Scientist: The target is an acyl carrier protein from Streptomyces, possibly a single domain of it, and the binder is an 85-residue minibinder.

Target sequence: MTTAQPPAHDHPTPQTRETTEAPMTVTQWENELRLLFAEVLGMPDVDADDSFFDLGGHSLLASKLTRRVQEAFGVKVPVRRIYQVPTPATLAAYLHAA

Starting binder: LTMAIMRRMGEETRPYLRRVLPIPEEEVREIFERVAASEARERGAPPEEALTPEELEEIFRRFMIWLRSRFRKELRRRLARRRRR

Modelled complex:
Amino acid sequence: MTTAQPPAHDHPTPQTRETTEAPMTVTQWENELRLLFAEVLGMPDVDADDSFFDLGGHSLLASKLTRRVQEAFGVKVPVRRIYQVPTPATLAAYLHAA
Amino acid sequence: LTMAIMRRMGEETRPYLRRVLPIPEEEVREIFERVAASEARERGAPPEEALTPEELEEIFRRFMIWLRSRFRKELRRRLARRRRR
Repeated sequence: MTTAQPPAHDHPTPQTRETTEAPMTVTQWENELRLLFAEVLGMPDVDADDSFFDLGGHSLLASKLTRRVQEAFGVKVPVRRIYQVPTPATLAAYLHAA
Repeated sequence: LTMAIMRRMGEETRPYLRRVLPIPEEEVREIFERVAASEARERGAPPEEALTPEELEEIFRRFMIWLRSRFRKELRRRLARRRRR
């Protein structure tokens, strides 16, 4: 007689449906962020473990990156967060958990 | 314009290309030239003074980091092959 049926708290519903419908997986976030990193940095490709700042990023480019994330996915990320989670993998994990 | 950077790029990339990455040197130069041209267009600079020396150095630094990332990926693939075979 376990408590298997109280669904532990699925997330509240997303606020909008005008974008795509399904929430992104961590892997999907990572792939999209690799593309955005490459676009902002002017590179052909970016590895998931590459730091934005080790690839030549700086505060102006970090602001551009957060702008592109907001435009593409509707998510606001403070620039200071990019300094804390500066790779596509770590930023993807942050965005997925948010 | 970019000739000094292209010479330096040839010298700096050659060990990576010959040891691990199977990318022709001409292709590496073409990729760099496209990146530099794209950056110049975004700056709106005239063709003759498209990029400052600081901008070129930044582009070159980014390109070398990108190339090193490709090198590390290939090394991991080779090490993974050795693990089982």

What is the site like?

Colleague: It centers on a target loop where Gly42, Met43 and Pro44 lead into the acidic Asp45, Asp47, Asp49 and Asp50. Leu41 and Leu55 flank it from helices. The binder meets it mainly with helix 3. All structures and binding outcomes here are computed predictions, not measurements.

Scientist: Binder Ser69, in helix 3, hydrogen-bonds to target Asp50. What does Ser69His do?

Colleague: It ranks far better and becomes the baseline that later variants build on. Histidine keeps the hydrogen bond and also packs against Asp50 and Leu55, although binder Arg62 loses its packing on target Met43. The ring probably fills space that serine leaves empty while still offering a polar partner.

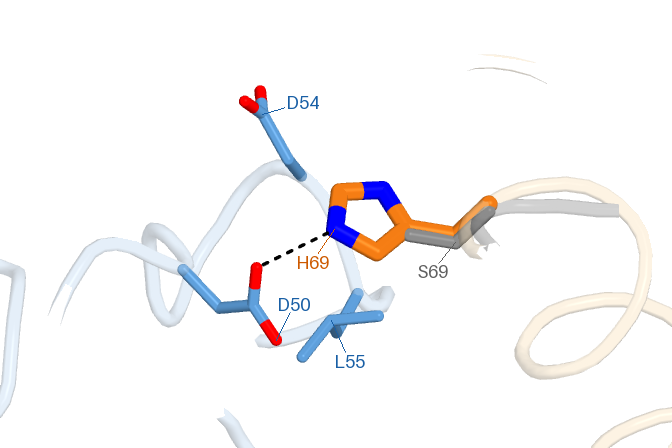
Ser69His near target Asp50, Asp54 and Leu55, with the old binder overlaid on the new pose; close-ups show old side chains gray, new ones orange and target residues blue. The close-ups each come from a single predicted structure, whose polar contacts are dashed; only those that persist from model to model count as bonds in the text.

Scientist: Trp66, on the same helix, lies against target Met43, Pro44 and Asp45, hydrogen-bonding to Asp45, including its backbone. What about Trp66Leu?

Colleague: The result is far worse, with no reliable docking predicted. Leucine lacks both the broad ring and the hydrogen-bond donor, which may be why.

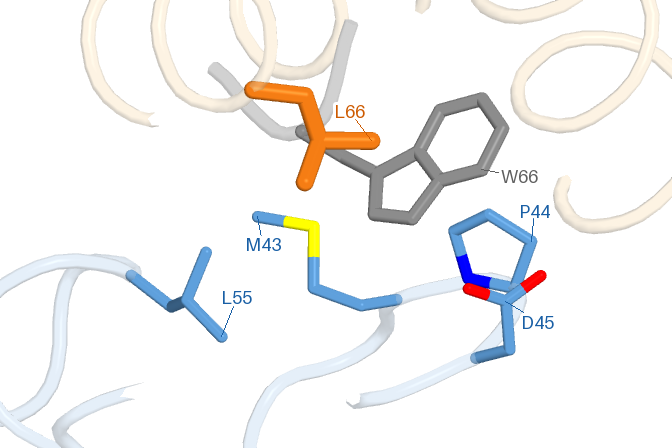
Trp66Leu with target Met43, Pro44, Asp45 and Leu55.

Scientist: Val28, in binder helix 2, has no lasting contact with the target. And Val28Ala?

Colleague: It ranks about the same. Alanine makes no steady contact either, and valine stays.

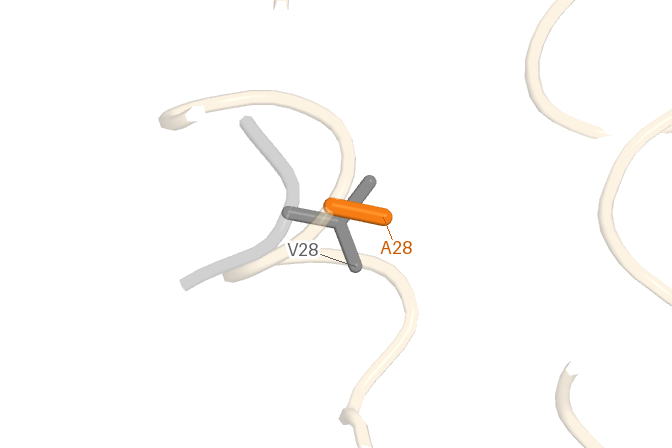
Val28Ala, with no target residue near enough to draw.

Scientist: Binder His69 bonds to target Asp50 and rests against it and Leu55. How does His69Trp fare?

Colleague: The calculation strongly disfavors it. Tryptophan retains those contacts and adds packing on Asp54, so the contacts alone don't explain the drop. Perhaps the position suits a ring of histidine's size, with the larger one fitting awkwardly.

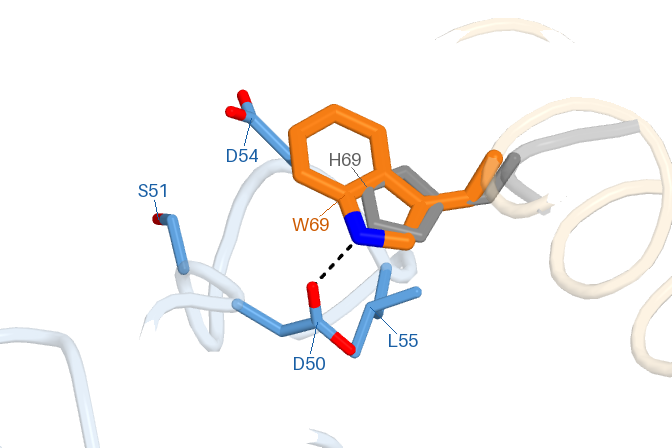
His69Trp with target Asp50, Ser51, Asp54 and Leu55.

Scientist: In helix 3, Ile65 packs against target Met43 and Leu55, while Lys73 forms salt bridges with Asp47, Asp49 and Asp50. What if Ile65Phe and Lys73Leu come together?

Colleague: That variant ranks far worse, and its placement on the target becomes uncertain. Leucine cannot pair with the aspartates, and phenylalanine may crowd the hydrophobic patch, but their effects can't be separated.

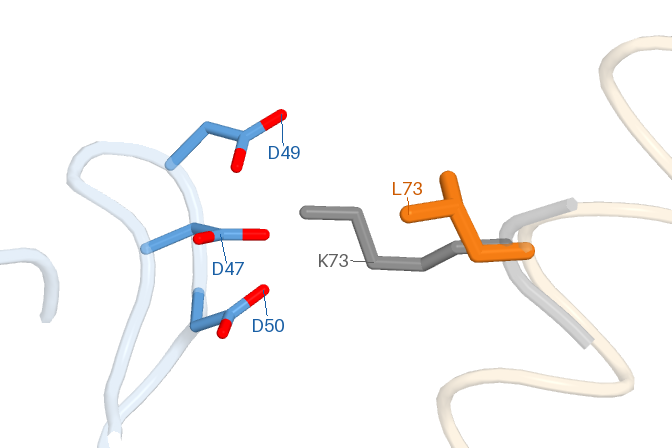
Lys73Leu near target Asp47, Asp49 and Asp50, with the variant overlaid on the earlier pose.

Scientist: Another pair is Ile31Glu with Lys73Arg. Ile31, in helix 2, touches target Pro44, and Lys73 has those salt bridges.

Colleague: The pair is heavily disfavored, and no dependable pose emerges. Glutamate brings negative charge toward an acidic loop, while arginine keeps the positive charge but changes its shape. Either could be responsible.

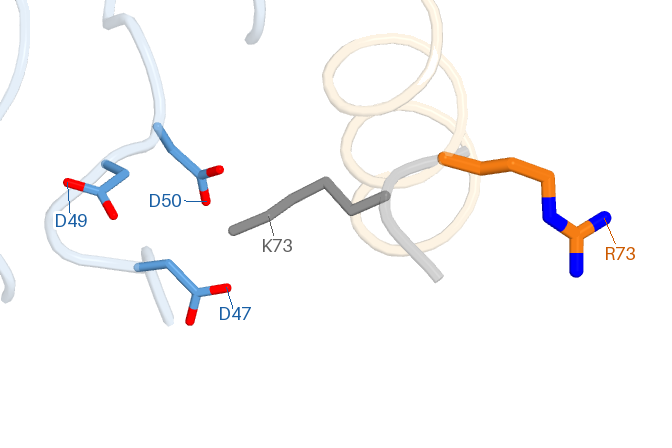
Lys73Arg with target Asp47, Asp49 and Asp50.

Scientist: What about Glu26Asp, at a helix 2 position with no steady target contact?

Colleague: The ranking is essentially unchanged. The shorter acid also stays clear of the target, and the baseline keeps glutamate.

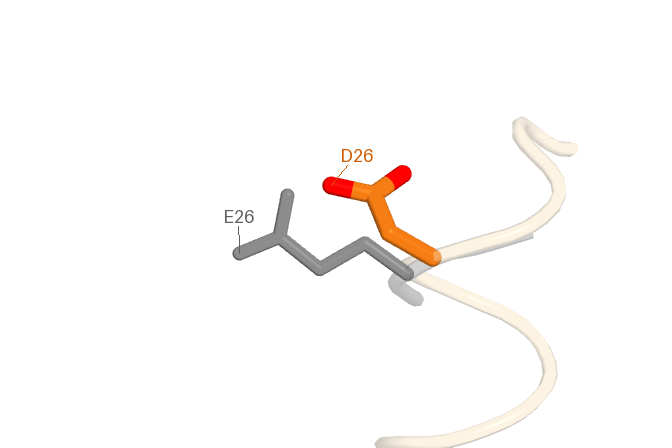
Glu26Asp, with no target residue close enough to show.

Scientist: Binder Glu42, in helix 2, forms salt bridges with target Lys64 and Arg68, though it is also near target Glu39. Binder Ile65 sits against Met43 and Leu55. How do Glu42Lys and Ile65Gly do together?

Colleague: They rank worse. The new lysine loses the salt bridges and lies near the like-charged Lys64, while glycine gives up the hydrophobic packing. Both are plausible costs, and neither is isolated.

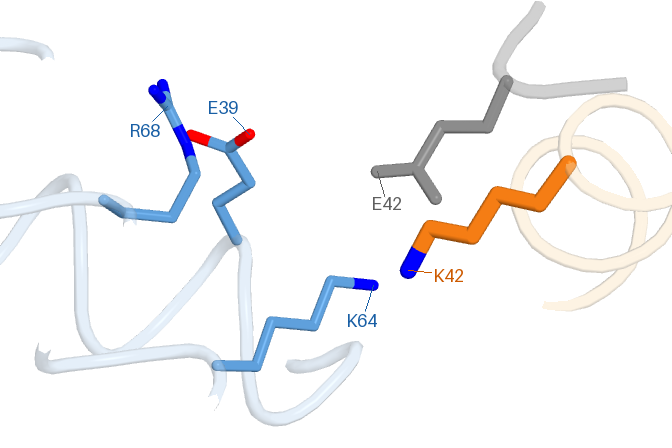
Glu42Lys with target Glu39, Lys64 and Arg68.

Scientist: Arg70, in helix 3, makes a salt bridge with target Asp45. What happens with Arg70Met?

Colleague: It is disfavored by the calculation. Methionine is long but uncharged and finds no steady contact, so the lost charge pairing is the likely cause.

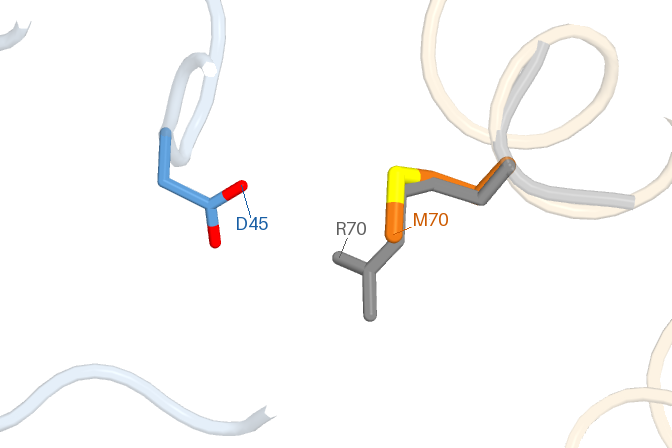
Arg70Met with target Asp45.

Scientist: In this baseline, Arg62 of helix 3 only grazes target Leu41, Gly42 and Met43. And Arg62Gln?

Colleague: This one ranks worse. Glutamine brushes the same residues plus Leu55, so the contacts offer little explanation. Arginine's reach, or its positive charge near an acidic site, may matter.

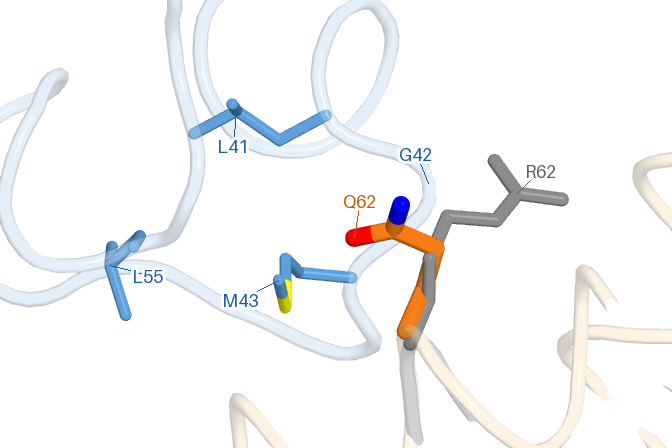
Arg62Gln with target Leu41, Gly42, Met43 and Leu55.

Scientist: Back to binder Trp66, which covers target Met43, Pro44 and Asp45 and hydrogen-bonds to that aspartate. How does Trp66Tyr compare?

Colleague: It comes out worse than the baseline, though less so than leucine. Tyrosine preserves the packing and a hydrogen bond to Asp45, but loses the bond to its backbone. An aromatic ring seems to do part of the job, with tryptophan's donor better placed.

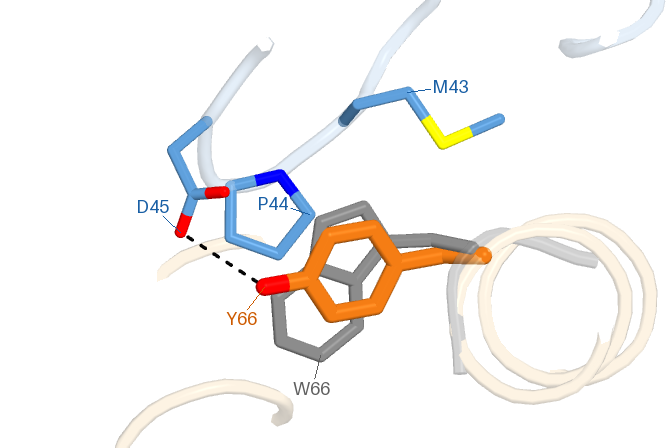
Trp66Tyr with target Met43, Pro44 and Asp45.

Scientist: And Trp66Arg, replacing that same ring beside Asp45?

Colleague: The ranking is far worse, and the prediction cannot place the binder with confidence. A positive charge could pair with aspartate, but a flexible chain is probably a poor replacement for a flat ring against Met43 and Pro44.

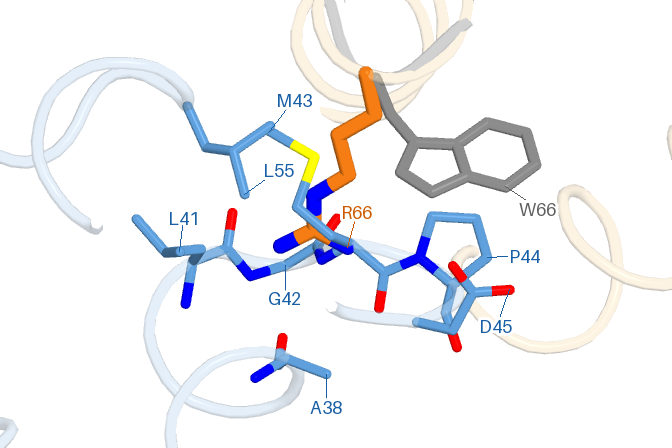
Trp66Arg near target Met43, Pro44, Asp45 and their neighbors, with the variant overlaid on the earlier pose.

Scientist: What does Lys73Arg do alone, given the lysine's salt bridges to target Asp47, Asp49 and Asp50?

Colleague: It is strongly disfavored, again without a trustworthy pose. This substitution could therefore account for the earlier drop with Ile31Glu, whose own effect remains unknown. Lysine's compact charged tip may fit among the aspartates better than arginine's broad one.

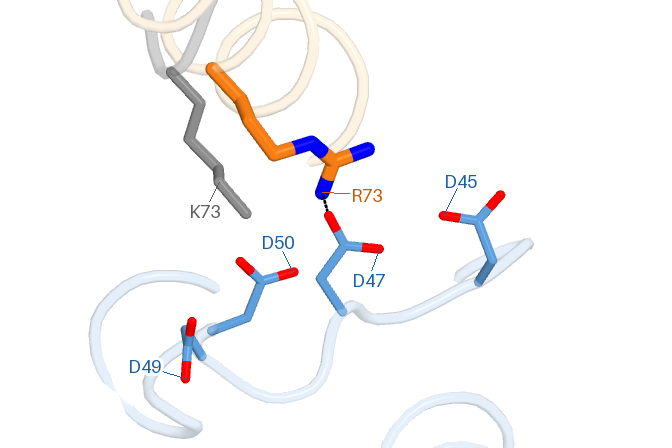
Lys73Arg with target Asp45, Asp47, Asp49 and Asp50.

Scientist: Binder Val20 is in a loop and Ala36 in helix 2, and neither steadily touches the target. What about Val20Gly with Ala36Val?

Colleague: The calculation favors the pair, and both enter the baseline. Neither new residue makes steady contact, but the interface shifts. Binder Met3 and Met6 now pack against target Gly42, and Arg62 hydrogen-bonds to the Leu41 backbone, while binder Ile31 and Val35 leave Pro44. The helices may settle differently, though neither substitution can be credited alone.

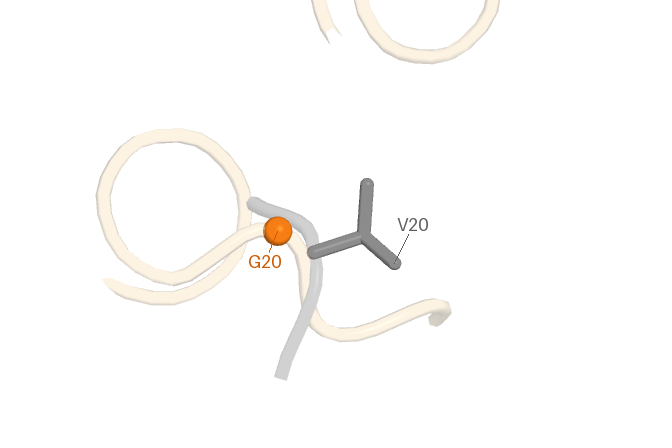
Val20Gly, with no target residue near enough to draw.

Scientist: Binder Pro47 sits in a loop without lasting target contact. Does Pro47Ala matter?

Colleague: The two rank about level. Alanine also makes no steady contact, and proline is retained.

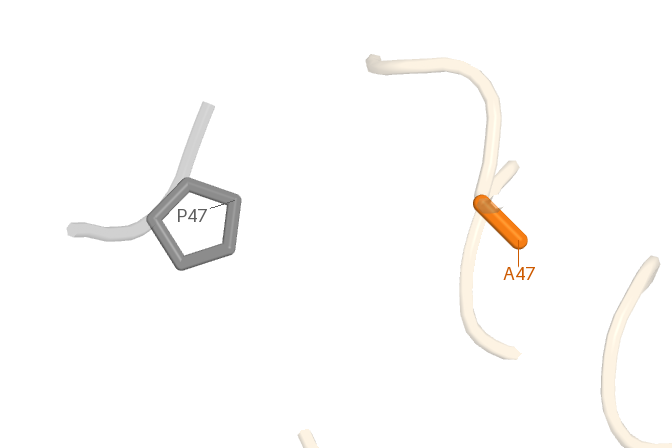
Pro47Ala, with the old binder overlaid on the new pose and no target residue close enough to show.

Scientist: And Thr13Val, in helix 1, where threonine has no steady target partner?

Colleague: There is no real change in rank. Valine is similar in size and gains no partner, so the baseline stands.

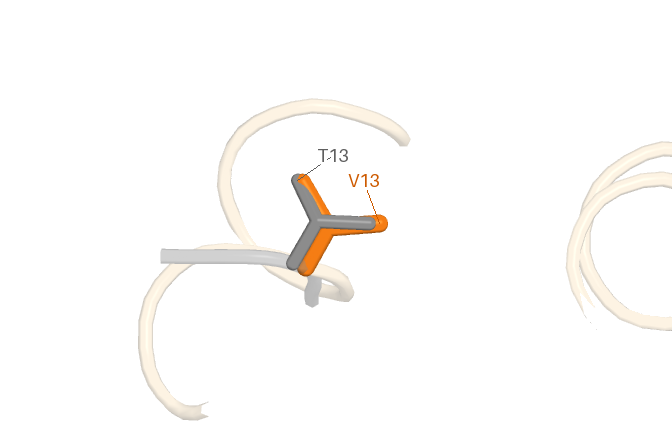
Thr13Val, with no target residue within drawing range.

Scientist: In the current baseline, Lys73 still bridges target Asp47, Asp49 and Asp50. How does Lys73Arg fare here?

Colleague: It ranks far worse here too. This time there is a pose to inspect: arginine keeps only the salt bridge to Asp50, and binder Arg70 loses a hydrogen bond to the Asp45 backbone. That supports the idea that this cluster selects for shape as well as charge.

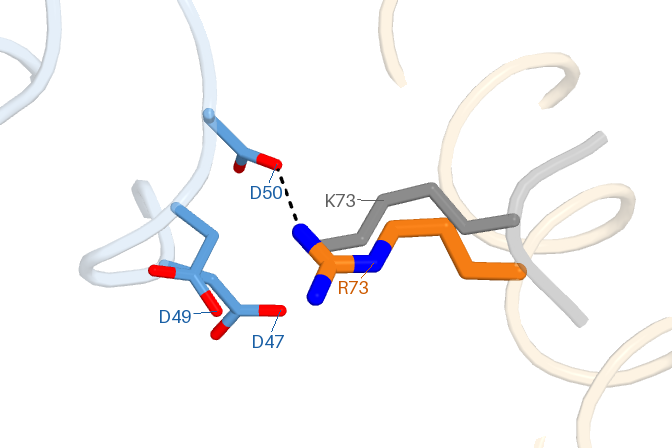
Lys73Arg with target Asp47, Asp49 and Asp50.

Scientist: Met6, in helix 1, leans on target Gly42 and Met43. What comes of Met6Thr?

Colleague: It ranks better and is carried forward. Threonine packs against Met43 and Pro44, binder Arg62 gains a hydrogen bond to the Leu55 backbone, and binder Met3 leaves Gly42. The shorter side chain may let the binder sit more snugly on the loop.

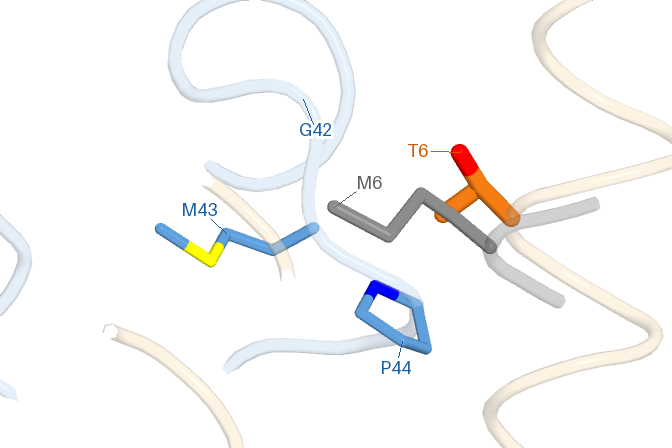
Met6Thr with target Gly42, Met43 and Pro44.

Scientist: Gly10, one turn along that helix, makes only glancing contact with target Pro44. What about Gly10Val?

Colleague: The calculation disfavors it by a wide margin. Valine does pack against Pro44, but binder Thr6 loses Met43 and Arg62 loses its bond to the Leu55 backbone. The added bulk probably pushes the binder out of its close fit.

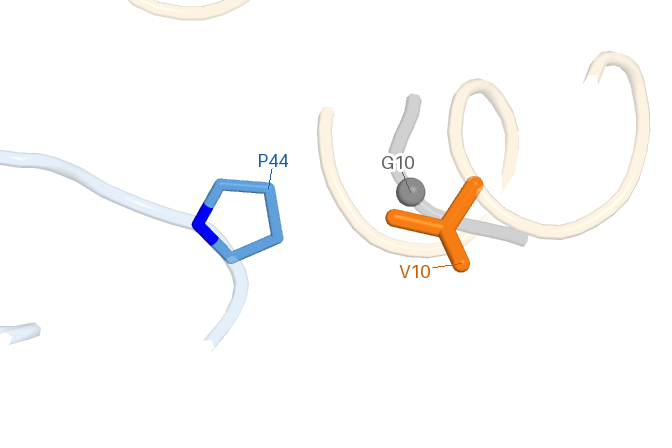
Gly10Val with target Pro44.

Scientist: Which design is best overall?

Colleague: The one carrying Met6Thr, Val20Gly, Ala36Val and Ser69His. It ranks far better than the start, and its interface is predicted with confidence.

Final binder: LTMAITRRMGEETRPYLRRGLPIPEEEVREIFERVVASEARERGAPPEEALTPEELEEIFRRFMIWLRHRFRKELRRRLARRRRR

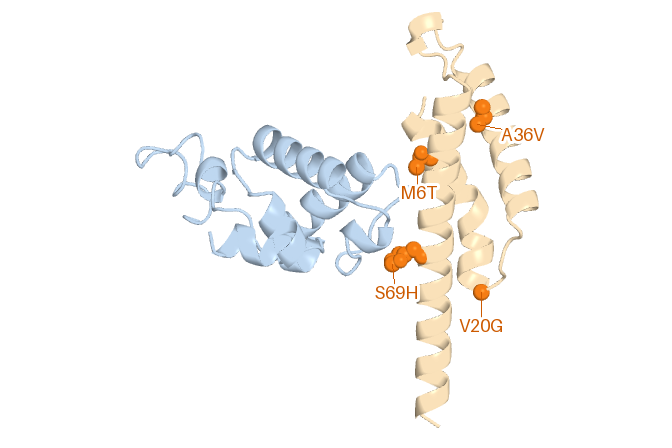
The final complex, with the target pale blue, the binder pale orange and side chains that differ from the start as orange spheres.

Scientist: So what does this target want from a binder?

Colleague: The predictions favor a helix that covers the hydrophobic patch and presents positive charge to the aspartates. Binder Trp66 supplies a broad ring over target Met43 and Pro44 and a donor for the Asp45 backbone. His69 offers a medium-sized polar ring for Asp50 and Leu55. Lys73 meets Asp47, Asp49 and Asp50, Arg70 pairs with Asp45, Asp47 and Asp50, and Arg62 reaches the Leu41 and Leu55 backbones.

Ile65 adds hydrophobic packing on Met43 and Leu55, though it is never changed alone. Phe63 on Pro44 and Arg14 beside Asp45 also take part, but are untested. Where helix 1 meets the loop, small residues are favored: threonine at 6 and glycine at 10.

The predictions argue against replacing Trp66 with leucine, arginine or even tyrosine, removing the charge at 62 or 70, putting arginine at 73, or adding bulk at 10 or tryptophan at 69. Single substitutions away from the interface change little, although the pair at 20 and 36 suggests that such positions can influence the fit. An extra contact is no guarantee of better predicted binding, especially when it displaces others.